Student: The target is large ribosomal subunit protein uL18 from Mycoplasmoidaceae: MKRINFSRAKQRALRAKRLHVKIRNLQLAANKPVLVITKTNAHIWAQLICYNKNITLASSSSVQLDLQNGNKDNARLVGVDIAKKALAQGFKQVIFNKNGAKYHGRIKALADAAREAGLEF

The starting nanobody, numbered sequentially along its chain, is: QVQLVESGGGLVQAGDSLRLSCAASGRTISDYNMAWFRQAPGKEREFVAAIISIVDKAYYADSVRGRFTISKDNAKNTVNLRMNSLKSEDTAIYYCAAVGRLGFRGLRRPEGYDYWGQGTQVTVSS

In silico complex, binder last:
């Protein structure tokens, strides 16, 4: 029997795309920016996006912070940085989008640090 | 709010060890991310080492990894840099720097830090 399968990465990308559309629609109704998290084996990125105006309000990453990788410790540092950038622009309440990834490990570390720094989601 | 004063610099020979100390006053160092930078003549201020409080972890520039050790002494409210196997390339003014624990915005760039000491000279003769 021939199997019609996507790779794990492709399946994650499809879930992330569908979730992205749903969250964008909710953000338009709630008028809140979306904190989007993307990760690879090597690094982690966070973007604060306003879909109403189609702009990125703030960004941070283990690359931008000159960190050697995106492990849990460094993900916490990204979380602090993006939260401070968001708060400096007056955005305290955001919608969290983990881009299809599971809420644990590096994603959880980033989110916990962002909340500790004052971001709400 | 925090004031930083470096000490322990001096003239040493290549291969020697030296210990720098950064005394903090006004605030406890537990509330801060602490770093050492250095500036050689004619060069930009460059990152040496940091302790980042929110993760309780030390970070090092590649050029000093394995030779230098950064540590905190909470009882004395100091941050120390033990420098082993010194080279002539380590000759520089060494600066202590700080930024609030939750103010982290970059590890290796001087712009990531709000408070600076006046520096202490380290000279390594060959």
């Amino acid at each position: 029997m021939k199997r019609i399968n996507f790779s794990r990465a492709k399946q994650r990308a499809l879930r992330a795309k569908r979730l992205h559309v749903k969250i964008r629609n909710l953000q338009l109704a709630a008028n809140k920016p979306v904190l989007v998290i993307t990760k690879t084996n090597a690094h982690i990125w966070a973007q604060l996006i306003c879909y109403n105006k189609n702009i990125t309000l703030a960004s941070s990453s283990s690359v931008q912070l000159d960190l050697q990788n995106g492990n849990k410790d460094n993900a916490r540092l990204v979380g602090v940085d993006i939260a401070k950038k968001a708060l400096a622009q007056g955005f305290k309440q955001v919608i969290f989008n983990k881009n299809g990834a599971k809420y644990h490990g590096r994603i959880k570390a980033l989110a916990d640090a962002a909340r500790e720094a004052g971001l709400e989601f | 709010q925090v004031q930083l004063v470096e000490s322990g610099g001096g003239l040493v020979q290549a291969g020697d060890s030296l210990r720098l100390s950064c005394a903090a006053s006004g605030r406890t160092i537990s509330d801060y991310n602490m770093a050492w930078f250095r500036q050689a003549p004619g060069k930009e201020r460059e990152f040496v080492a940091a302790i980042i409080s929110i993760v309780d972890k030390a970070y090092y520039a590649d050029s000093v990894r394995g030779r230098f050790t950064i540590s905190k002494d909470n009882a004395k409210n100091t941050v120390n840099l033990r420098m082993n196997s010194l080279k002539s390339e380590d000759t520089a003014i060494y600066y202590c720097a700080a930024v609030g624990r939750l103010g982290f915005r970059g590890l290796r760039r001087p712009e990531g830090y709000d408070y600076w000491g006046q520096g202490t000279q380290v000279t390594v003769s060959s």

Tutor: Every structure and binding verdict here is a prediction from a modelled interface, not a measurement.

Student: The first round puts glutamine in place of the binder's Ile54, in CDR2, which only grazes the target's Leu77, Val80 and Glu116. Does that reduce affinity?

Tutor: Yes, it reduces predicted affinity. Gln54 rests against Val80, and the binder's Leu107 gains a backbone hydrogen bond with the target's Leu65, but the binder's Arg101 and Leu102 lose their hold on Glu116. A polar amide probably suits this greasy spot poorly. The starting design remains the parent sequence.

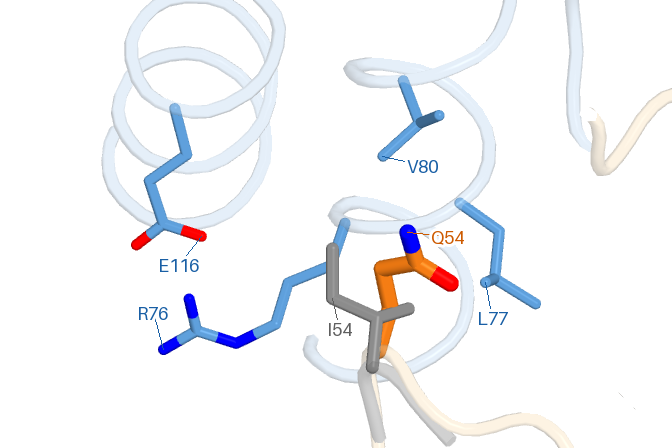
Glutamine in place of Ile54 near the target's Leu77, Val80 and Glu116, with the old side chain gray, the new one orange and target residues blue. Here and below, any dashes link polar atoms that lie close in one sampled model; only those that persist from model to model count as bonds in the text.

Student: Arg105, in CDR3, lightly brushes the target's Leu65 and Asp81. How does a variant with tyrosine in its place bind?

Tutor: It is predicted to bind far more weakly than the parent sequence, and it has no reliable pose. Perhaps the positive charge near Asp81 matters, though such light contacts hardly explain so large a drop.

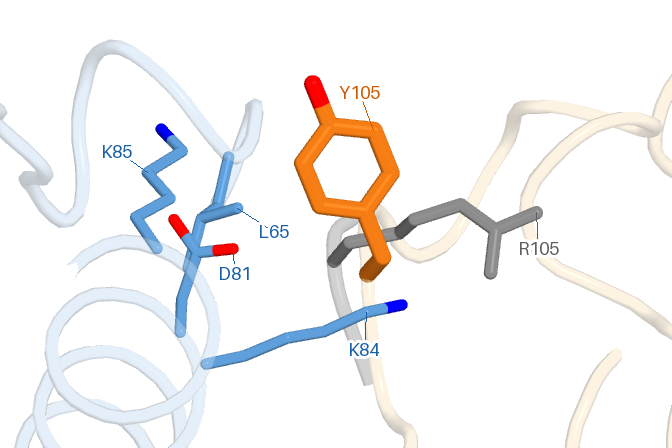
Tyrosine in place of Arg105, with the target's Leu65, Asp81 and Lys84.

Student: Tyr59, on the CDR2 side, hydrogen-bonds to the target's Asn74. Is a variant with arginine in its place worse at binding?

Tutor: Yes, it is predicted to be much worse, and its placement on the target is uncertain. Arginine can donate hydrogen bonds too, but tyrosine's rigid ring may be what holds a polar group at the right spot.

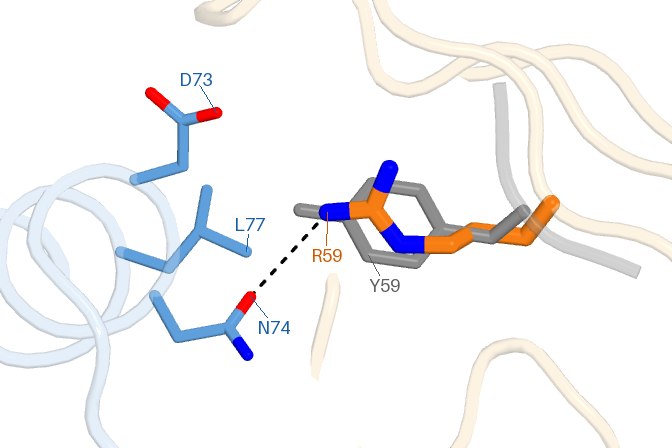
Arginine in place of Tyr59, with the target's Asp73, Asn74 and Leu77.

Student: Ile52 in CDR2 lies against the target's Leu77. Is tryptophan in its place an improvement or a regression?

Tutor: A large predicted regression, with no convincing bound arrangement. Both residues are hydrophobic, so the likely trouble is size: the double ring may not fit against the helix carrying Leu77.

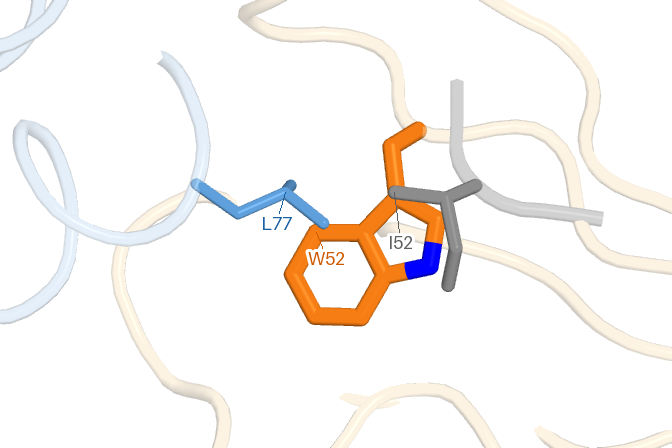
Tryptophan in place of Ile52, with the target's Leu77.

Student: Gly103 in CDR3 has no lasting contact with the target. Does glutamate in its place improve binding?

Tutor: Yes, a predicted improvement. Glu103 lies against the target's Lys84 and forms a salt bridge with it. The gain probably comes from reaching an opposite charge that glycine, lacking a side chain, leaves unused. This mutation joins the parent sequence.

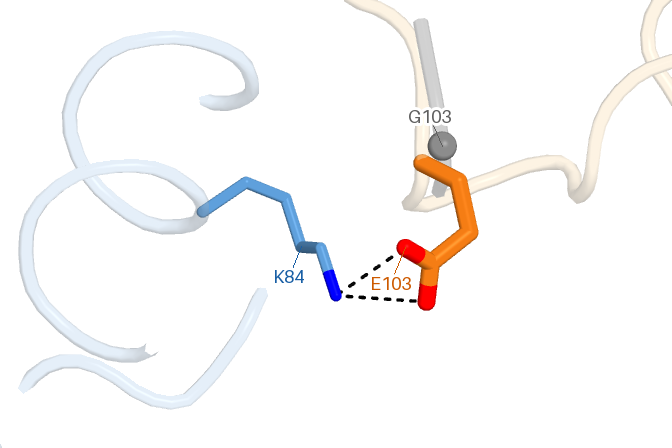
Glutamate in place of Gly103, with the target's Lys84.

Student: Next door, Phe104 nestles against the target's Leu65 and Leu77. Does leucine in its place reduce affinity?

Tutor: Yes, predicted affinity falls sharply. Leu104 touches Leu77, Val80 and Asp81 but gives up Leu65. The binder's Arg105 now meets Leu65, pairs with Asp81 and hydrogen-bonds to the backbone of the target's Ser59. Meanwhile, Arg101 and Leu102 lose Glu116, and Glu103 no longer lies snugly on Lys84. The smaller side chain seems unable to span both leucines, letting the loop shift, so new contacts need not mean a better fit.

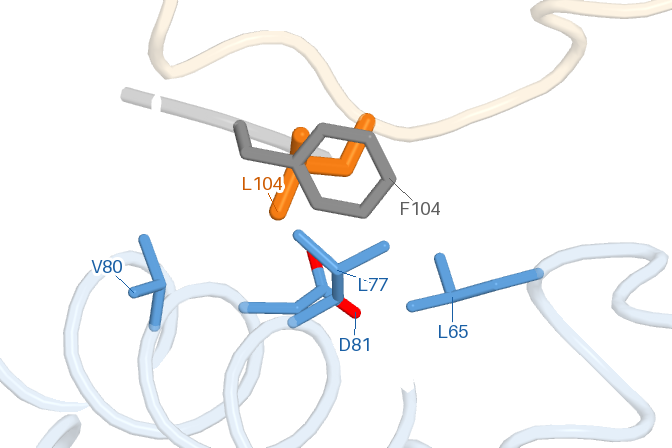
Leucine in place of Phe104, with the target's Leu65, Leu77, Val80 and Asp81.

Student: Tyrosine in place of Phe104 keeps a ring where the parent sequence meets Leu65 and Leu77. How does that variant compare?

Tutor: Its predicted binding is far weaker, and no dependable pose emerges. The only addition is a hydroxyl, which may be crowded or left without a hydrogen-bond partner among the target's nonpolar side chains.

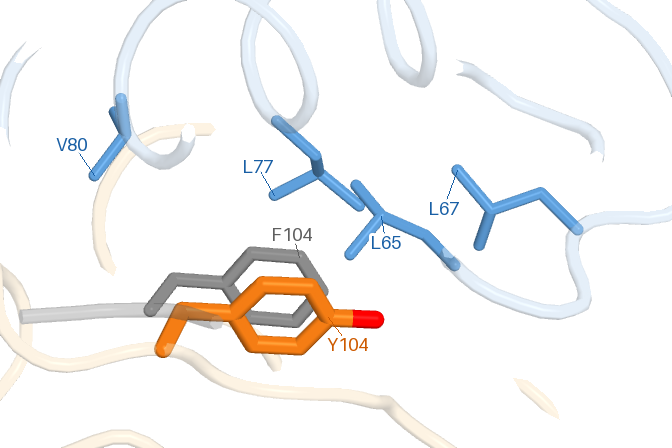
Tyrosine in place of Phe104, with the target's Leu65, Leu67, Leu77 and Val80.

Student: This round combines tryptophan in place of Tyr59 with leucine in place of Arg108, in CDR3. Tyr59 hydrogen-bonds to the target's Asn74, while Arg108 leans on the target's Asp66 and hydrogen-bonds to its backbone. Is the variant worse?

Tutor: Yes, far worse in the prediction, with no trustworthy docking. It removes both the tyrosine hydroxyl and a positive charge beside an acidic residue. Either could matter, and this round cannot separate them.

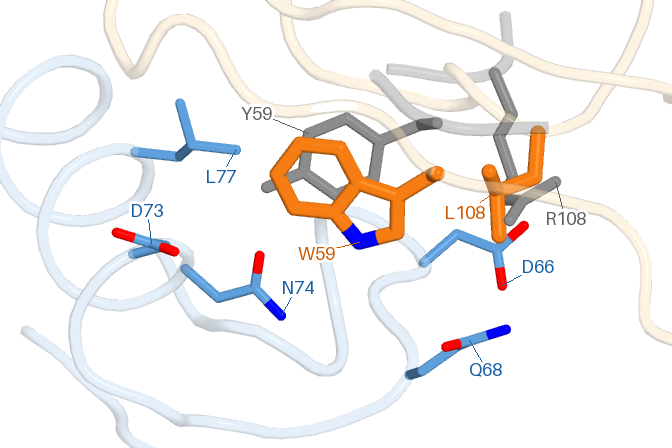
Tryptophan in place of Tyr59 and leucine in place of Arg108, with the target's Asp66, Asn74 and Leu77.

Student: Glu103 touches the target's Lys84 and pairs with its charge. Is threonine in its place an improvement or a regression?

Tutor: A steep predicted regression, leaving the pose unresolved. Threonine is short and neutral, so it cannot make the salt bridge. Since glycine allows a pose without that bridge, threonine's branching may also strain the loop.

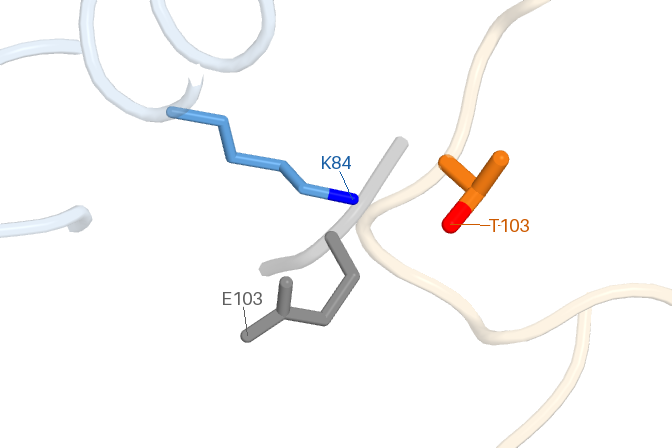
Threonine in place of Glu103, with the target's Lys84.

Student: Back at Tyr59, the hydrogen-bond partner of the target's Asn74, does lysine in its place improve binding?

Tutor: No, it is a major predicted regression, without a settled pose. As with arginine, a flexible positive side chain seems a poor substitute for a ring bearing a hydroxyl, even with the target's acidic Asp73 nearby.

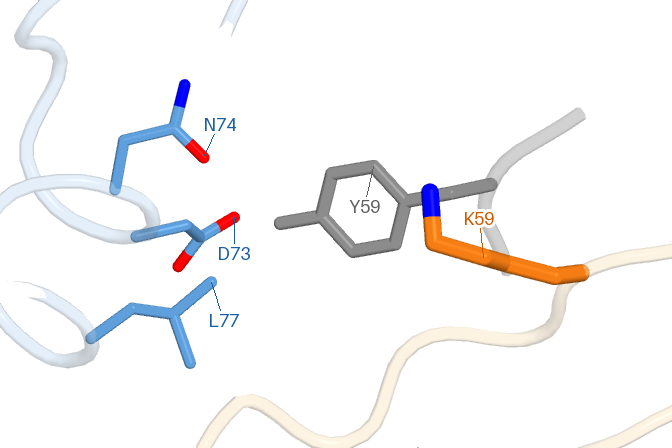
Lysine in place of Tyr59, with the target's Asp73, Asn74 and Leu77.

Student: Arg108 contacts the target's Asp66 and hydrogen-bonds to its backbone. Does lysine in its place reduce affinity?

Tutor: No, it raises predicted affinity. Lys108 still rests on Asp66, but the hydrogen bond is gone, so the contacts don't explain the gain. A slimmer side chain with the same charge may simply sit more easily on this target loop. The parent sequence now carries Glu103 and Lys108.

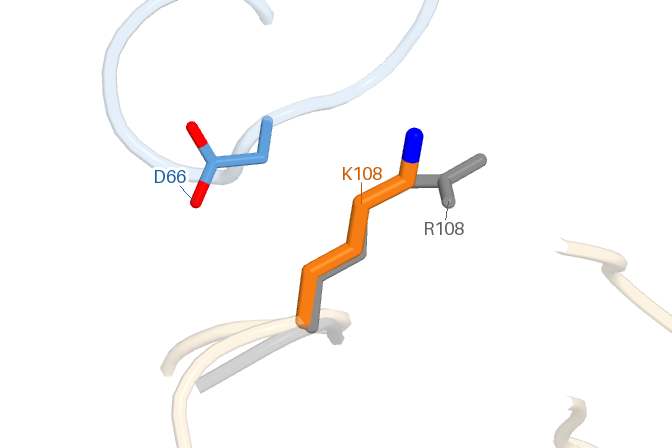
Lysine in place of Arg108, with the target's Asp66.

Student: Gly106 in CDR3 just skims the target's Leu65. How does a variant with arginine in its place bind?

Tutor: Far more weakly than the parent sequence, by the prediction, and it cannot be placed with confidence. There may be no room for a long side chain, or the loop may need a backbone bend that glycine makes easy.

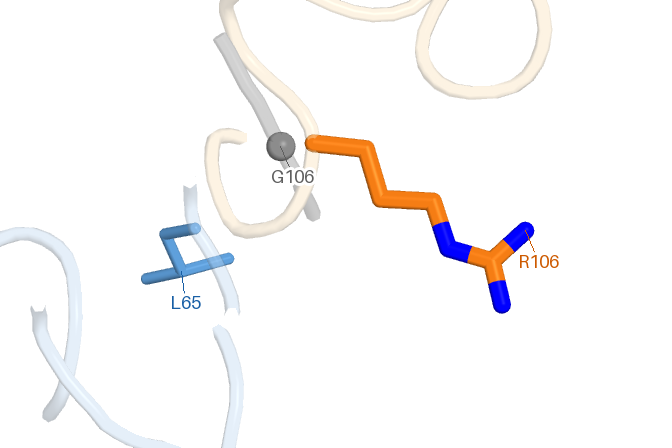
Arginine in place of Gly106, overlaid on the parent sequence's pose, with the target's Leu65.

Student: Now take asparagine in place of Arg105 together with glutamine in place of Lys108. Arg105 sits near the target's Lys84, a like charge, and Lys108 rests on Asp66. Is this variant worse?

Tutor: Yes, it is predicted to be much worse, with no credible pose. Any relief of repulsion from Lys84 is apparently outweighed, perhaps by losing positive charge near the target's Asp81 and Asp66. Neither mutation can be blamed individually.

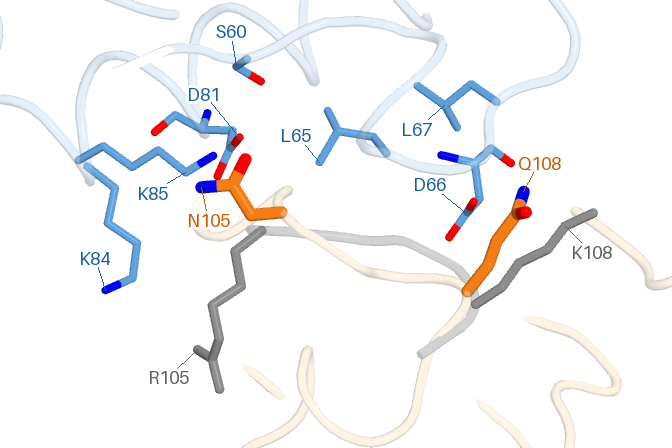
Asparagine in place of Arg105 and glutamine in place of Lys108, overlaid on the parent sequence's pose, with the target's Asp66, Asp81 and Lys84.

Student: Lys57 in CDR2 lies along the target's Asp73 and forms a salt bridge with it. Is histidine in its place an improvement or a regression?

Tutor: A large predicted regression. His57 scarcely reaches Asp73, and a new contact between the binder's Tyr59 and the target's Leu77 does not compensate. Histidine is shorter and mostly uncharged at neutral pH, which probably costs both the reach and the attraction.

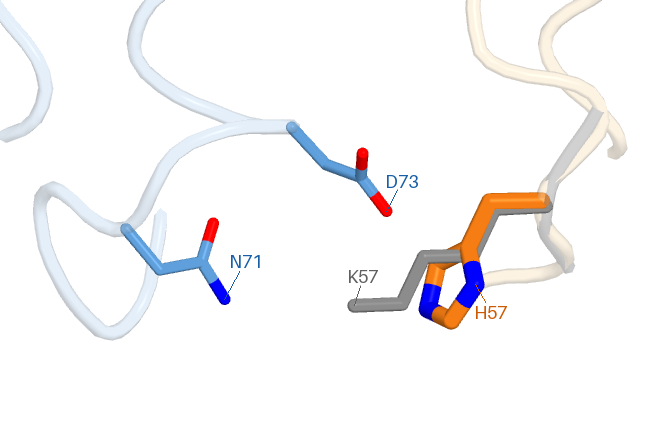
Histidine in place of Lys57, with the target's Asn71 and Asp73.

Student: Does aspartate in place of Phe104, the ring resting on the target's Leu65 and Leu77, improve binding?

Tutor: No, predicted binding is far poorer, and no clear pose is found. Burying a small charged group against leucines would be costly. Together with the leucine and tyrosine variants, this suggests the site needs both phenylalanine's shape and its nonpolar surface.

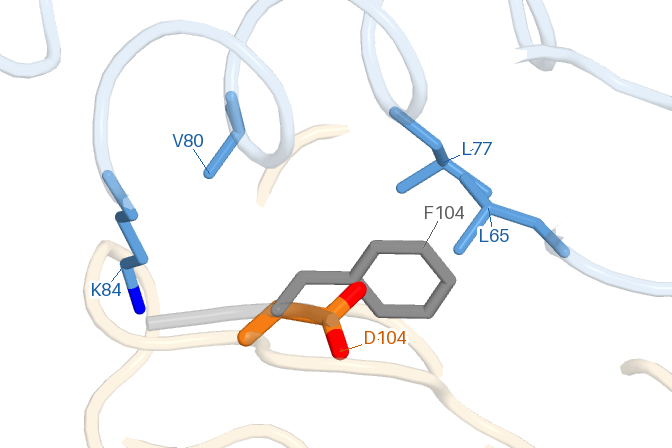
Aspartate in place of Phe104, with the target's Leu65, Leu77 and Val80.

Student: Consider leucine in place of both Ile52 and Ile54. Ile52 contacts the target's Leu77, while Ile54 only brushes Arg76, Leu77, Val80 and Glu116. Does the pair reduce affinity?

Tutor: No, it raises predicted affinity. Leu52 keeps the contact with Leu77, Leu54 settles onto Leu77 and Val80, and the binder's Tyr59 gains contact with the target's Leu67. Moving the branch point outward while keeping size and hydrophobicity probably fits the helix better. The mutations come together, so neither gets sole credit, and both are kept.

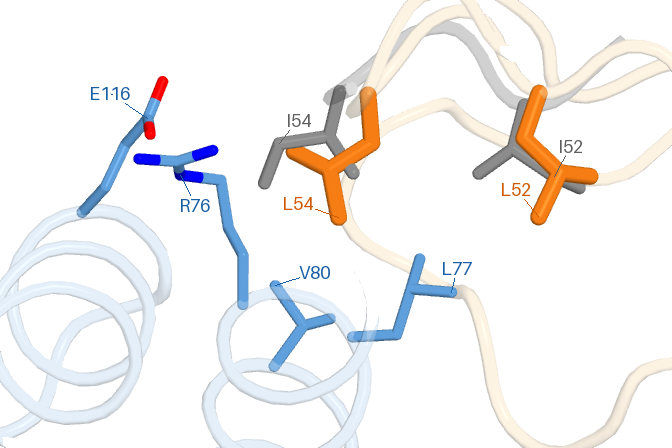
Leucine in place of Ile52 and Ile54, with the target's Arg76, Leu77, Val80 and Glu116.

Student: Which design is best overall?

Tutor: The one carrying Leu52, Leu54, Glu103 and Lys108. It is predicted to bind far better than the starting nanobody, with a confidently modelled interface: QVQLVESGGGLVQAGDSLRLSCAASGRTISDYNMAWFRQAPGKEREFVAAILSLVDKAYYADSVRGRFTISKDNAKNTVNLRMNSLKSEDTAIYYCAAVGRLEFRGLKRPEGYDYWGQGTQVTVSS

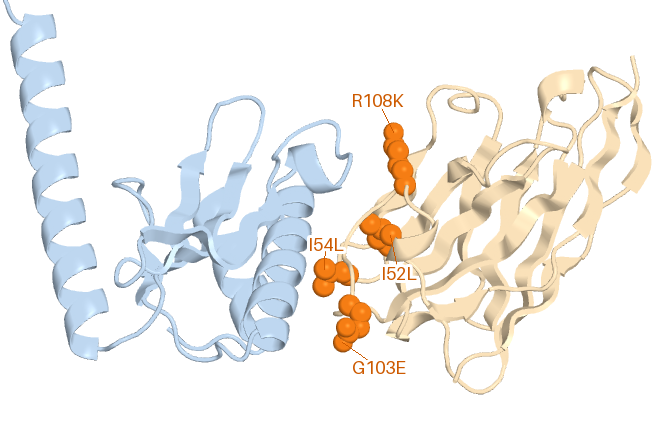
The whole final complex, with the target pale blue, the binder pale orange and side chains that differ from the start as orange spheres.

Student: So what does this target want from a binder?

Tutor: The predictions favor close nonpolar cover of the target's Leu65, Leu67, Leu77 and Val80. On the binder, that means phenylalanine at 104 and medium-sized aliphatic side chains at 52 and 54, supported by Val55 and Leu107, which have no variants to compare.

Around that patch, they favor matched polar partners: tyrosine at 59 for the target's Asn74, glutamate at 103 for Lys84, lysine at 108 beside Asp66, and lysine at 57 beside Asp73, although that last pair touches without a salt bridge in the final model. The binder's Arg101 and Arg109, never varied, form salt bridges with Glu116 and Asp66, respectively.

They disfavor tryptophan at 52, polar groups at 54 or 104, a smaller residue at 104, and giving up Tyr59 or the charges at 57 and 103. Arg105 and Gly106 also look best left alone, despite their light contact with the target.